# Substitutions in an antibody Fv against an ArsC family reductase

The target was an ArsC family reductase from Betaproteobacteria.

Target sequence: MPSVTLYSIPNCDTMKKARAWLAEHPLDVVFHDYKKQGVSPELIQGWLALGATLDTLLNRKGTTWRKLDDASRAQAEQPDGAVALMVAQPSLIKRPVLVCDGQVLVGFSDASYQAFFAGRL

Starting Fv, numbered sequentially along each chain: VH: EVQLVQSGAEVKKPGASVKVSCKASGYIDDDAATHWVRQAPGQGLEWIGGILPAIDSRFYRRKFQGRVTMTADTSTSTVYMELSSLRSEDTAVYYCARKEDDFELWFLYWGQGTLVTVSS VL: DVQVTQSPSSLSASVGDRVTITCRSSQSLLDSSGDNALSWYLHKPGKAPQLLIYEASNRASGVPDRFSGSGSGTDFTLTISSLQPEDFATYYCQQNYDDPYTFGQGTKVEIK

Here is the predicted structure of the unmutated complex.
């Protein structure tokens, strides 16, 4: 049974979508609540090493992004700045981040999960 | 901008069921959850659970599991909450609610409320 | 479950008064980002609840400046700086730190 680590917060509706999809499949899911426990630069760099991009990780749609000042948003245009911003404000990280078999998927859609798990189930 | 319109008031006897509807209009995100919250007389607000119509999934507060069922008709942008085995303490105004987007944690859009009265 | 408790249960005040309502949580609502997972709602009979404050201190769009939120961790305050006749309502705090969402028992504000 493939092991999946899901990084998010527990009561986000996107997380509920992802968990519902995963529960219908023979997967061993481990949850990491990064708003309670925080994130390290090493965790984010680990996701990047597995194929995530800063553009896919950084949530520019949410309230946390909208309340940033212009200087903070400009900081996110540089790789080191984007990582620092996400460590300081984990709410800026798209939810959920899924890791399975040394690969990473950011966010949720039915299509992306179906494609990601094709041949793994 | 989302608008939520609920079905009208209901009077029920103990042991019966009630089904309340919530129709969304305006800008509609088919992926968004619809949540349900109730308020009994003299009490505060109580979250019941929600439904994710796009993936046909439900999440209920534990105290309501076994008595609550949520369904959706996506062709009419309507969700339903059914509460069975009604008791007098289920007398409440029932609200549907939605967030601005899926990762926010507060309820911005609310239905007008549906009074359910359970009396013998 | 995380419990939130409001004080007072009710109060009476005159137009123009400063009104303060407190909300106390059974555990800290402060996340690793420094954000507090607490919201305030206004509720009038026959009306839908209305979001006033999110993340302890941020005013929702269209909410008058006289409403403000403060506090951190376990202790939170909603302040109405100059009470208006339309502010007669019941006010609820809500924690969204952990599942399930829970609300305070409410504070009824009556205009003298």
């Amino acid at each position: 049974m493939p092991s999946v680590t899901l990084y998010s917060i527990p009561n986000c509706d996107t997380m509920k979508k992802a968990r519902a999809w995963l529960a219908e499949h023979p997967l061993d899911v481990v949850f990491h609540d990064y708003k309670k426990q925080g994130v390290s630069p090493e965790l984010i760099q680990g996701w990047l090493a597995l194929g995530a991009t800063l553009d896919t990780l950084l949530n520019r749609k949410g309230t946390t992004w909208r309340k940033l000042d212009d200087a903070s948003r400009a900081q996110a245009e540089q790789p080191d700045g984007a990582v620092a911003l996400m460590v300081a404000q984990p709410s800026l990280i798209k939810r959920p981040v899924l890791v399975c078999d040394g690969q990473v998927l950011v966010g949720f859609s039915d299509a992306s999960y179906q494609a990601f798990f094709a041949g793994r189930l | 901008e989302v608008q939520l319109v609920q079905s009208g008031a209901e009077v029920k006897k103990p042991g019966a069921s009630v089904k309340v509807s919530c129709k969304a209009s305006g800008y509609i995100d088919d992926d968004a959850a619809t949540h349900w919250v109730r308020q009994a007389p003299g009490q505060g607000l109580e979250w019941i659970g929600g439904i994710l119509p796009a993936i046909d999934s439900r999440f209920y507060r534990r105290k309501f599991q076994g008595r609550v069922t949520m369904t959706a008709d996506t062709s009419t942008s309507t969700v339903y909450m059914e509460l069975s085995s009604l008791r007098s303490e289920d007398t409440a105004v029932y609200y549907c609610a939605r967030k601005e987007d899926d990762f926010e944690l507060w309820f911005l859009y609310w239905g007008q409320g549906t009074l359910v009265t359970v009396s013998s | 479950d995380v419990q939130v408790t409001q004080s007072p249960s009710s109060l009476s005040a005159s137009v123009g008064d400063r009104v303060t309502i407190t909300c106390r949580s059974s555990q800290s609502l402060l996340d690793s980002s420094g954000d507090n997972a607490l919201s305030w709602y206004l509720h009038k009979p026959g009306k839908a609840p209305q979001l006033l404050i999110y993340e302890a201190s941020n005013r929702a769009s269209g909410v008058p400046d006289r409403f403000s939120g403060s506090g951190s961790g376990t202790d939170f305050t909603l302040t109405i700086s100059s009470l208006q006749p339309e502010d007669f309502a019941t006010y609820y705090c809500q924690q969204n730190y952990d599942d399930p969402y829970t609300f305070g028992q409410g504070t009824k504000v009556e205009i003298k």

Every structure and binding effect here was predicted by computation rather than measured.

## 1. Heavy-chain L105F, light-chain S33R and Y101F

For these three substitutions, we computed weaker binding than for the start, which remained the reference. Originally, heavy-chain Leu105 lay against target Ile9, Asn11 and Cys12. Light-chain Ser33 touched target Pro90, and light-chain Tyr101 hydrogen-bonded to the backbone of target Asn11. Phenylalanine lacks the hydroxyl for that bond, but the mutant could not be placed reliably, so the cause stayed uncertain.

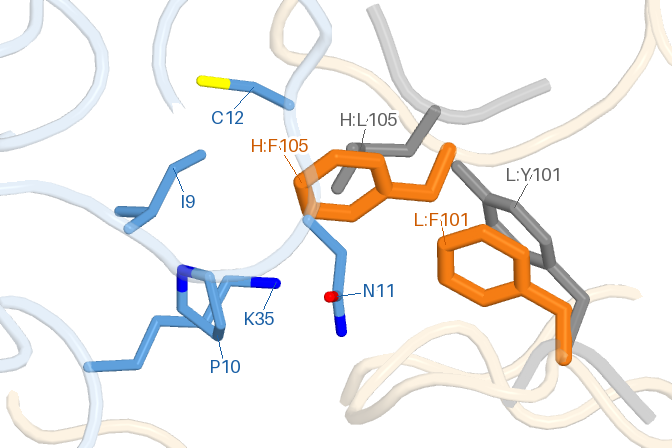
Heavy-chain L105F and light-chain Y101F, with old side chains gray, new ones orange, and target Ile9, Asn11, Cys12 and Lys35 blue. Dashes in these pictures mark polar contacts in a single prediction; the description keeps to bonds found in a majority of the models.

## 2. Light-chain D31Q and N96Y

Checked in silico, this pair looked like an upgrade, and it became the reference. Light-chain Gln31 still rested against target Lys35, while the salt bridge to that lysine passed from light-chain Asp31 to Asp98. Light-chain position 96 bonded to target Asn11 through its backbone both before and after, so the contacts offered no clear reason for the gain.

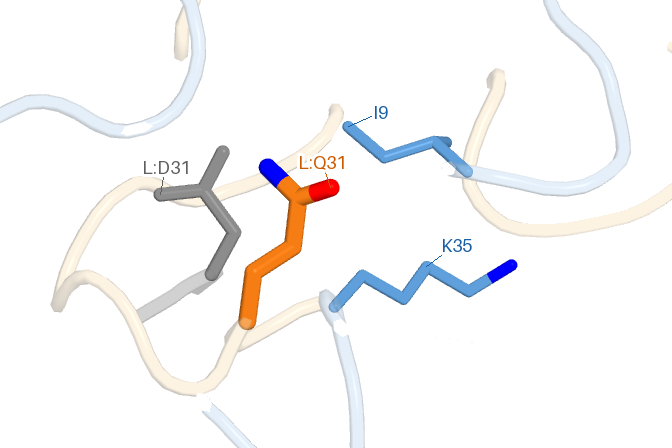
Light-chain D31Q beside target Ile9 and Lys35.

## 3. Heavy-chain D102L and L105F

When these entered the reference, predicted binding weakened. Heavy-chain Asp102 had made backbone hydrogen bonds with target Asp13 and Thr14, plus a salt bridge to Lys17. Leucine merely leaned on Thr14. Heavy-chain Phe105 reached further than leucine had, adding target Ile9 and Arg95, but that extra packing probably could not repay the lost polar contacts.

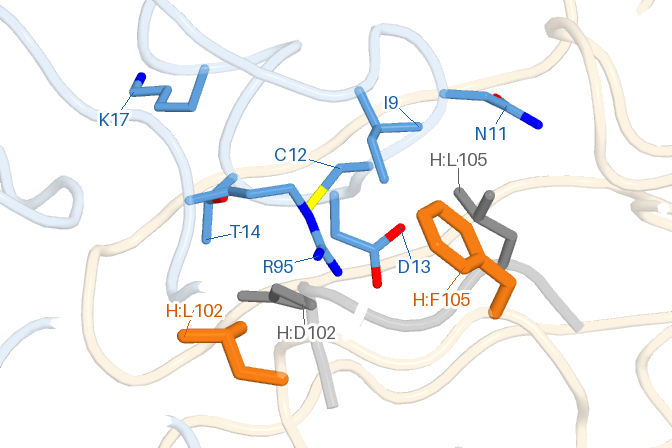
Heavy-chain D102L and L105F among target Ile9, Asp13, Thr14, Lys17 and Arg95.

## 4. Light-chain Q31D, A37Y and D98E

Compared with the reference, this mutant was predicted to enhance affinity greatly, and we carried all three substitutions forward. In the light chain, Tyr37 reached target Lys35, where alanine had made no lasting contact. The restored Asp31 stayed against that lysine, while Glu98 gave up the salt bridge to it and only grazed target Asn11.

Hydrogen bonds also appeared from heavy-chain Lys99 to the target Asn11 backbone and from light-chain Tyr101 to target Lys16. An aromatic ring suits lysine's long hydrocarbon stem, making Tyr37 a plausible contributor, though it was not tested alone.

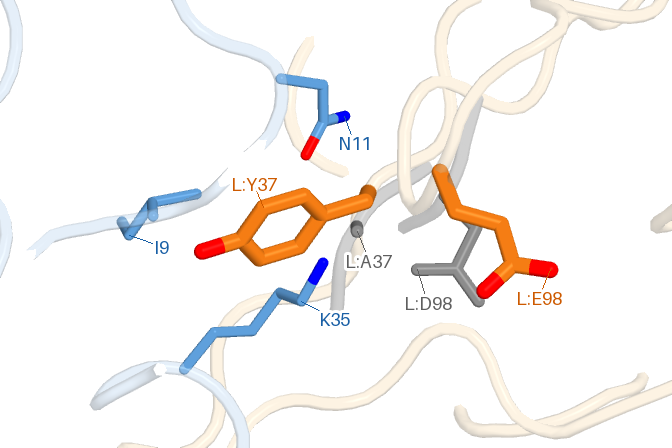
Light-chain D98E and A37Y near target Ile9, Asn11 and Lys35.

## 5. Heavy-chain E104N and W106Y, light-chain S32M

Here we examined substitutions in two loops, and modelled binding was sharply diminished. Heavy-chain Glu104 had hydrogen-bonded to target Thr63, and Trp106 had packed against it; their replacements kept almost none of that. Light-chain Met32 touched target Gln37 and Gly38 but lost serine's bonds to the Tyr34, Lys35 and Gly38 backbones. The binder shifted, and heavy-chain Asp102 lost its backbone pairing and salt bridge too.

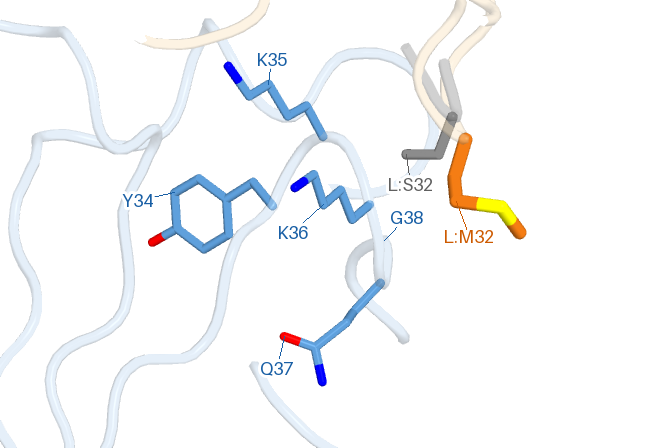
Light-chain S32M along target Tyr34 through Gly38.

## 6. Heavy-chain S57L and E100G, light-chain Y96N

The computation gave far weaker binding for this set. Heavy-chain Leu57 packed against target Lys16 and Ala20, where serine had only brushed Ala20, and light-chain Asn96 kept the backbone bond to target Asn11. However, heavy-chain Gly100 erased a salt bridge to target Arg66, and heavy-chain His35 lost its hydrogen bond to target Asp13. Those losses may have outweighed the new packing.

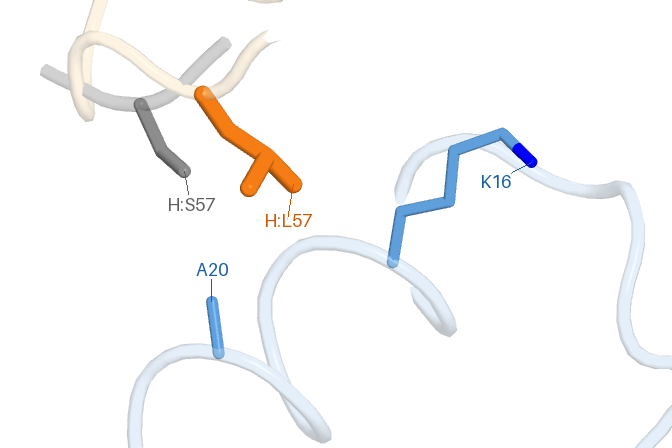
Heavy-chain S57L beside target Lys16 and Ala20.

## 7. Heavy-chain L52A and S57Y, light-chain Y37F

In silico, this looked like a large downgrade. Shrinking heavy-chain Leu52 kept its contact with target Lys17 but gave up Lys16, while heavy-chain Tyr57 settled against target Ala20. Light-chain Phe37 still met target Lys35 and added Ile9. Elsewhere, both hydrogen bonds gained in mutant 4 disappeared, suggesting that the cost spread beyond the substituted positions.

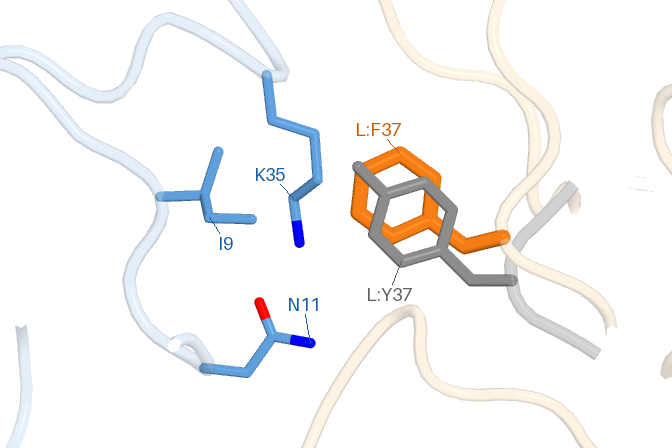
Light-chain Y37F with target Ile9, Asn11 and Lys35.

## 8. Light-chain S32T and D99E

With this pair introduced into the reference, predicted binding weakened greatly. Light-chain Glu99 preserved the salt bridge to target Lys16. Light-chain Thr32 touched target Lys36 and kept most of serine's bonds, losing the one from its side chain to the Lys35 backbone. Further away, heavy-chain Ala33 and His35 let go of target Asp13. The modest local changes hardly explained so large a drop.

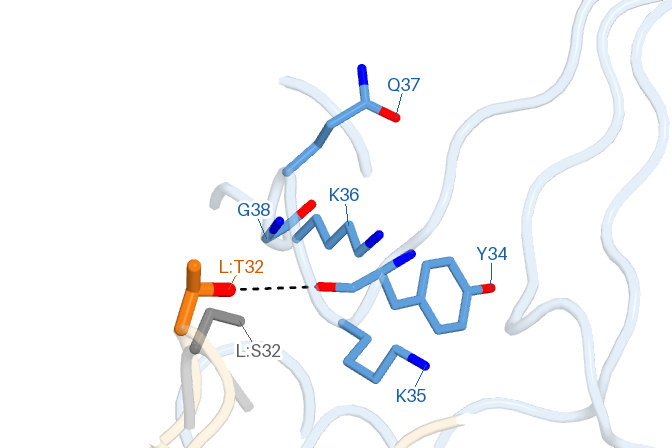
Light-chain S32T along target Tyr34 through Gly38.

## 9. Heavy-chain F103L, light-chain D31Y and Y96H

Relative to the reference, this mutant was predicted to reduce affinity substantially. Heavy-chain Leu103 held target Thr14 and Arg95 but traded Lys94 for Asn59. Light-chain His96 retained the backbone bond to target Asn11, and light-chain Tyr31 spread from target Lys35 onto Ile9, Tyr34 and Pro90. Yet the hydrogen bonds gained in mutant 4 vanished again, so the broader contact may have come with a poorer overall fit.

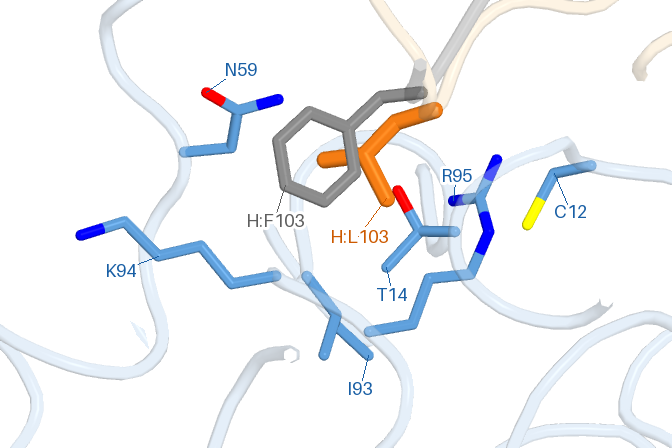
Heavy-chain F103L among target Thr14, Asn59, Lys94 and Arg95.

## 10. Light-chain S32T and Y97L

Here we examined S32T with a different partner, and expected binding was greatly diminished. This time light-chain Thr32 made no stable contact at all. Light-chain Tyr97 had covered target Lys35 and Lys36 and bonded to Lys35 through its backbone, whereas leucine only skimmed target Asn11. The tyrosine may therefore have helped hold this target segment where light-chain position 32 could reach it.

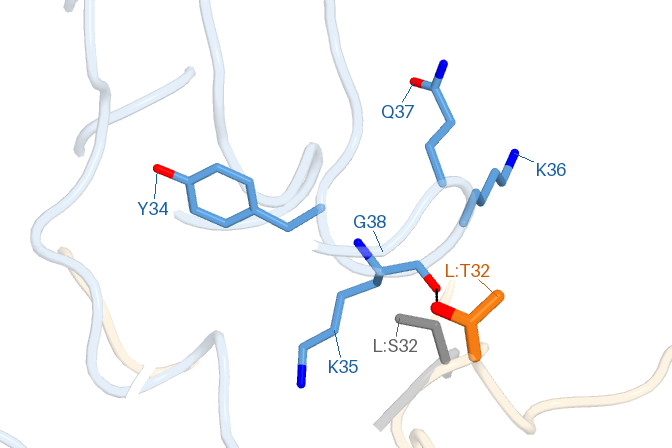
Light-chain S32T near target Tyr34, Lys35, Lys36 and Gly38.

## 11. Heavy-chain E104S, light-chain Y37A

For this pair, we computed much weaker binding. Heavy-chain Ser104 still hydrogen-bonded to the side chain of target Thr63, but no longer to its backbone. Light-chain Ala37 fell short of target Lys35, and heavy-chain Asp102 lost its backbone pairing with target Asp13 and Thr14. That pairing had also broken in mutant 5, hinting that glutamate's reach at heavy-chain position 104 steadied the loop.

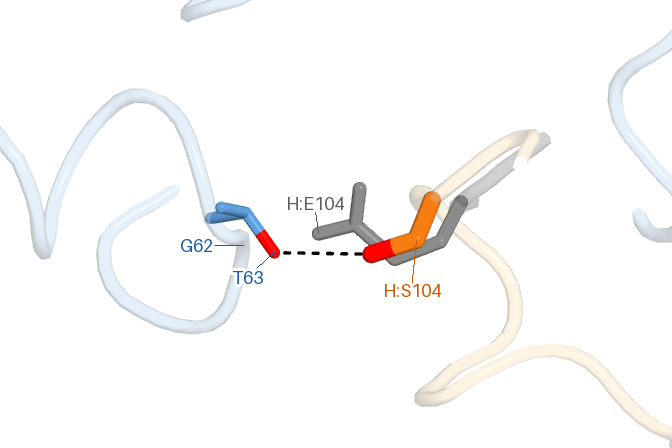
Heavy-chain E104S beside target Gly62 and Thr63.

## 12. Heavy-chain W106E, light-chain Y97E and E98T

Our in silico check pointed to a major downgrade. Heavy-chain Glu106 lost tryptophan's contact with target Thr63. In the light chain, Glu97 left target Lys35 and Lys36 for a backbone bond to Asn11, Thr98 found no steady partner, and Tyr37 came off Lys35. Notice that glutamate formed no salt bridge with those lysines; aromatic packing seemed to suit them better here.

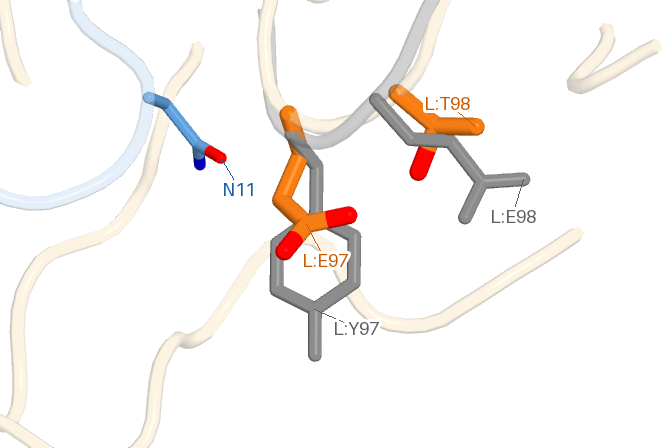
Light-chain Y97E and E98T near target Asn11, with the old binder laid onto the new pose.

## 13. Light-chain Y97N and Y101P

When these went into the reference, modelled binding fell steeply. Light-chain Tyr97 had packed against target Lys35 and Lys36, and light-chain Tyr101 had hydrogen-bonded to target Asn11 and Lys16. Removing both rings probably cost those contacts, and proline may have distorted the loop, but no dependable pose emerged to show it.

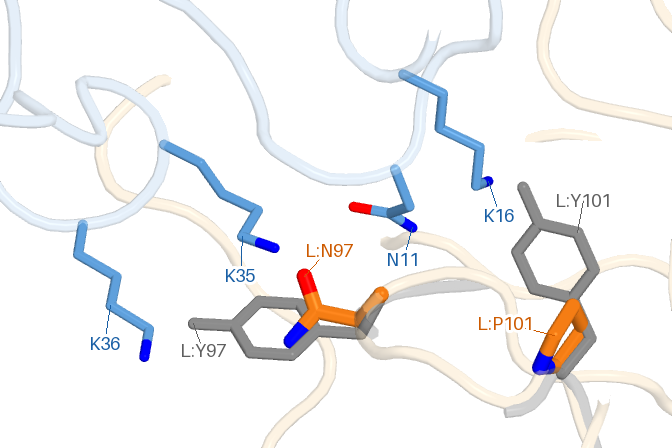
Light-chain Y97N and Y101P laid onto the earlier design's pose, near target Asn11, Lys16, Lys35 and Lys36.

## 14. Heavy-chain E100R, light-chain Y37F and Y101F

Against the reference, this combination was predicted to lower affinity markedly. Heavy-chain Arg100 put a positive charge beside target Arg66, likely replacing a salt bridge with repulsion. Light-chain Phe37 stayed against target Lys35, but light-chain Phe101, lacking the hydroxyl, lost its bonds to target Asn11 and Lys16. We could not separate these costs.

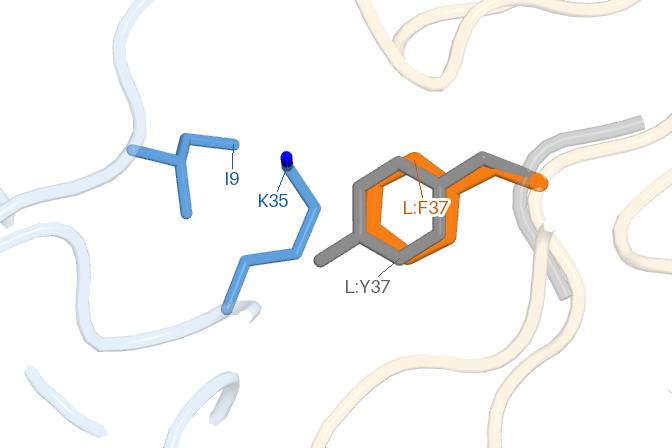
Light-chain Y37F beside target Ile9 and Lys35.

## 15. Heavy-chain S57P and D102P, light-chain Y101R

Here we examined two prolines and an arginine, and predicted binding was severely diminished. Heavy-chain Pro57 touched target Lys17. Heavy-chain Pro102, with neither an amide hydrogen nor a charge, lost the backbone pairing and salt bridge, retaining only packing against target Thr14. Light-chain Arg101 exchanged tyrosine's hydrogen bonds for a probably repulsive approach to target Lys16.

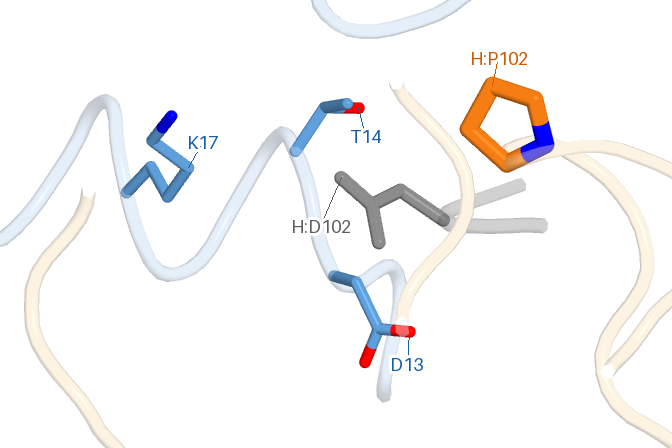
Heavy-chain D102P with target Asp13, Thr14 and Lys17.

## What the predictions favored

The best design was mutant 4, predicted to bind far better than the start. It differed from the start by light-chain A37Y, N96Y and D98E.

Its sequence was: VH: EVQLVQSGAEVKKPGASVKVSCKASGYIDDDAATHWVRQAPGQGLEWIGGILPAIDSRFYRRKFQGRVTMTADTSTSTVYMELSSLRSEDTAVYYCARKEDDFELWFLYWGQGTLVTVSS VL: DVQVTQSPSSLSASVGDRVTITCRSSQSLLDSSGDNYLSWYLHKPGKAPQLLIYEASNRASGVPDRFSGSGSGTDFTLTISSLQPEDFATYYCQQYYEDPYTFGQGTKVEIK

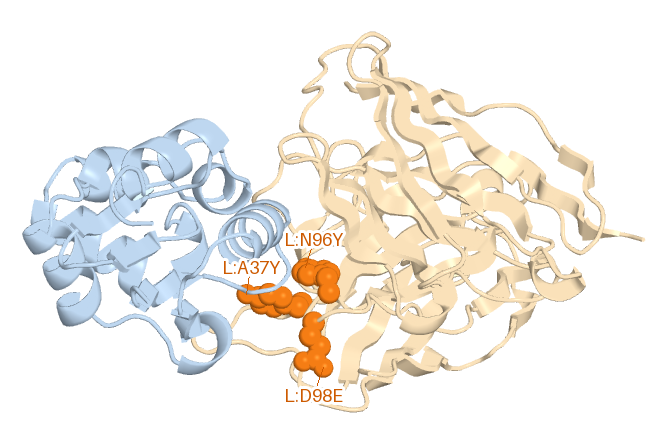
The whole final complex, with the target pale blue, the binder pale orange and side chains differing from the start as orange spheres.

So what did this target want? Substitutions always came in groups, so our lessons for single positions remained inferences. In the heavy chain, the predictions favored acids at positions 100 and 102, facing target Arg66 and Lys17, with the backbone at 102 free to pair with target Asp13 and Thr14. They also favored heavy-chain Glu104 and Trp106 at target Thr63, Phe103 against target Lys94 and Arg95, Leu52 across target Lys16 and Lys17, and His35 and Lys99 at target Asp13.

In the light chain, they favored tyrosines at 37 and 97 against target Lys35, a small serine at 32 bonding to the nearby target backbone, and Tyr101 with its hydroxyl serving target Asn11 and Lys16. Light-chain Tyr96 and Glu98 came along without a clear explanation in the contacts.

The predictions argued against positive charges beside target Arg66 or Lys16, prolines in either CDR3 loop, stripping away aromatic rings, and buying extra packing at the price of established hydrogen bonds.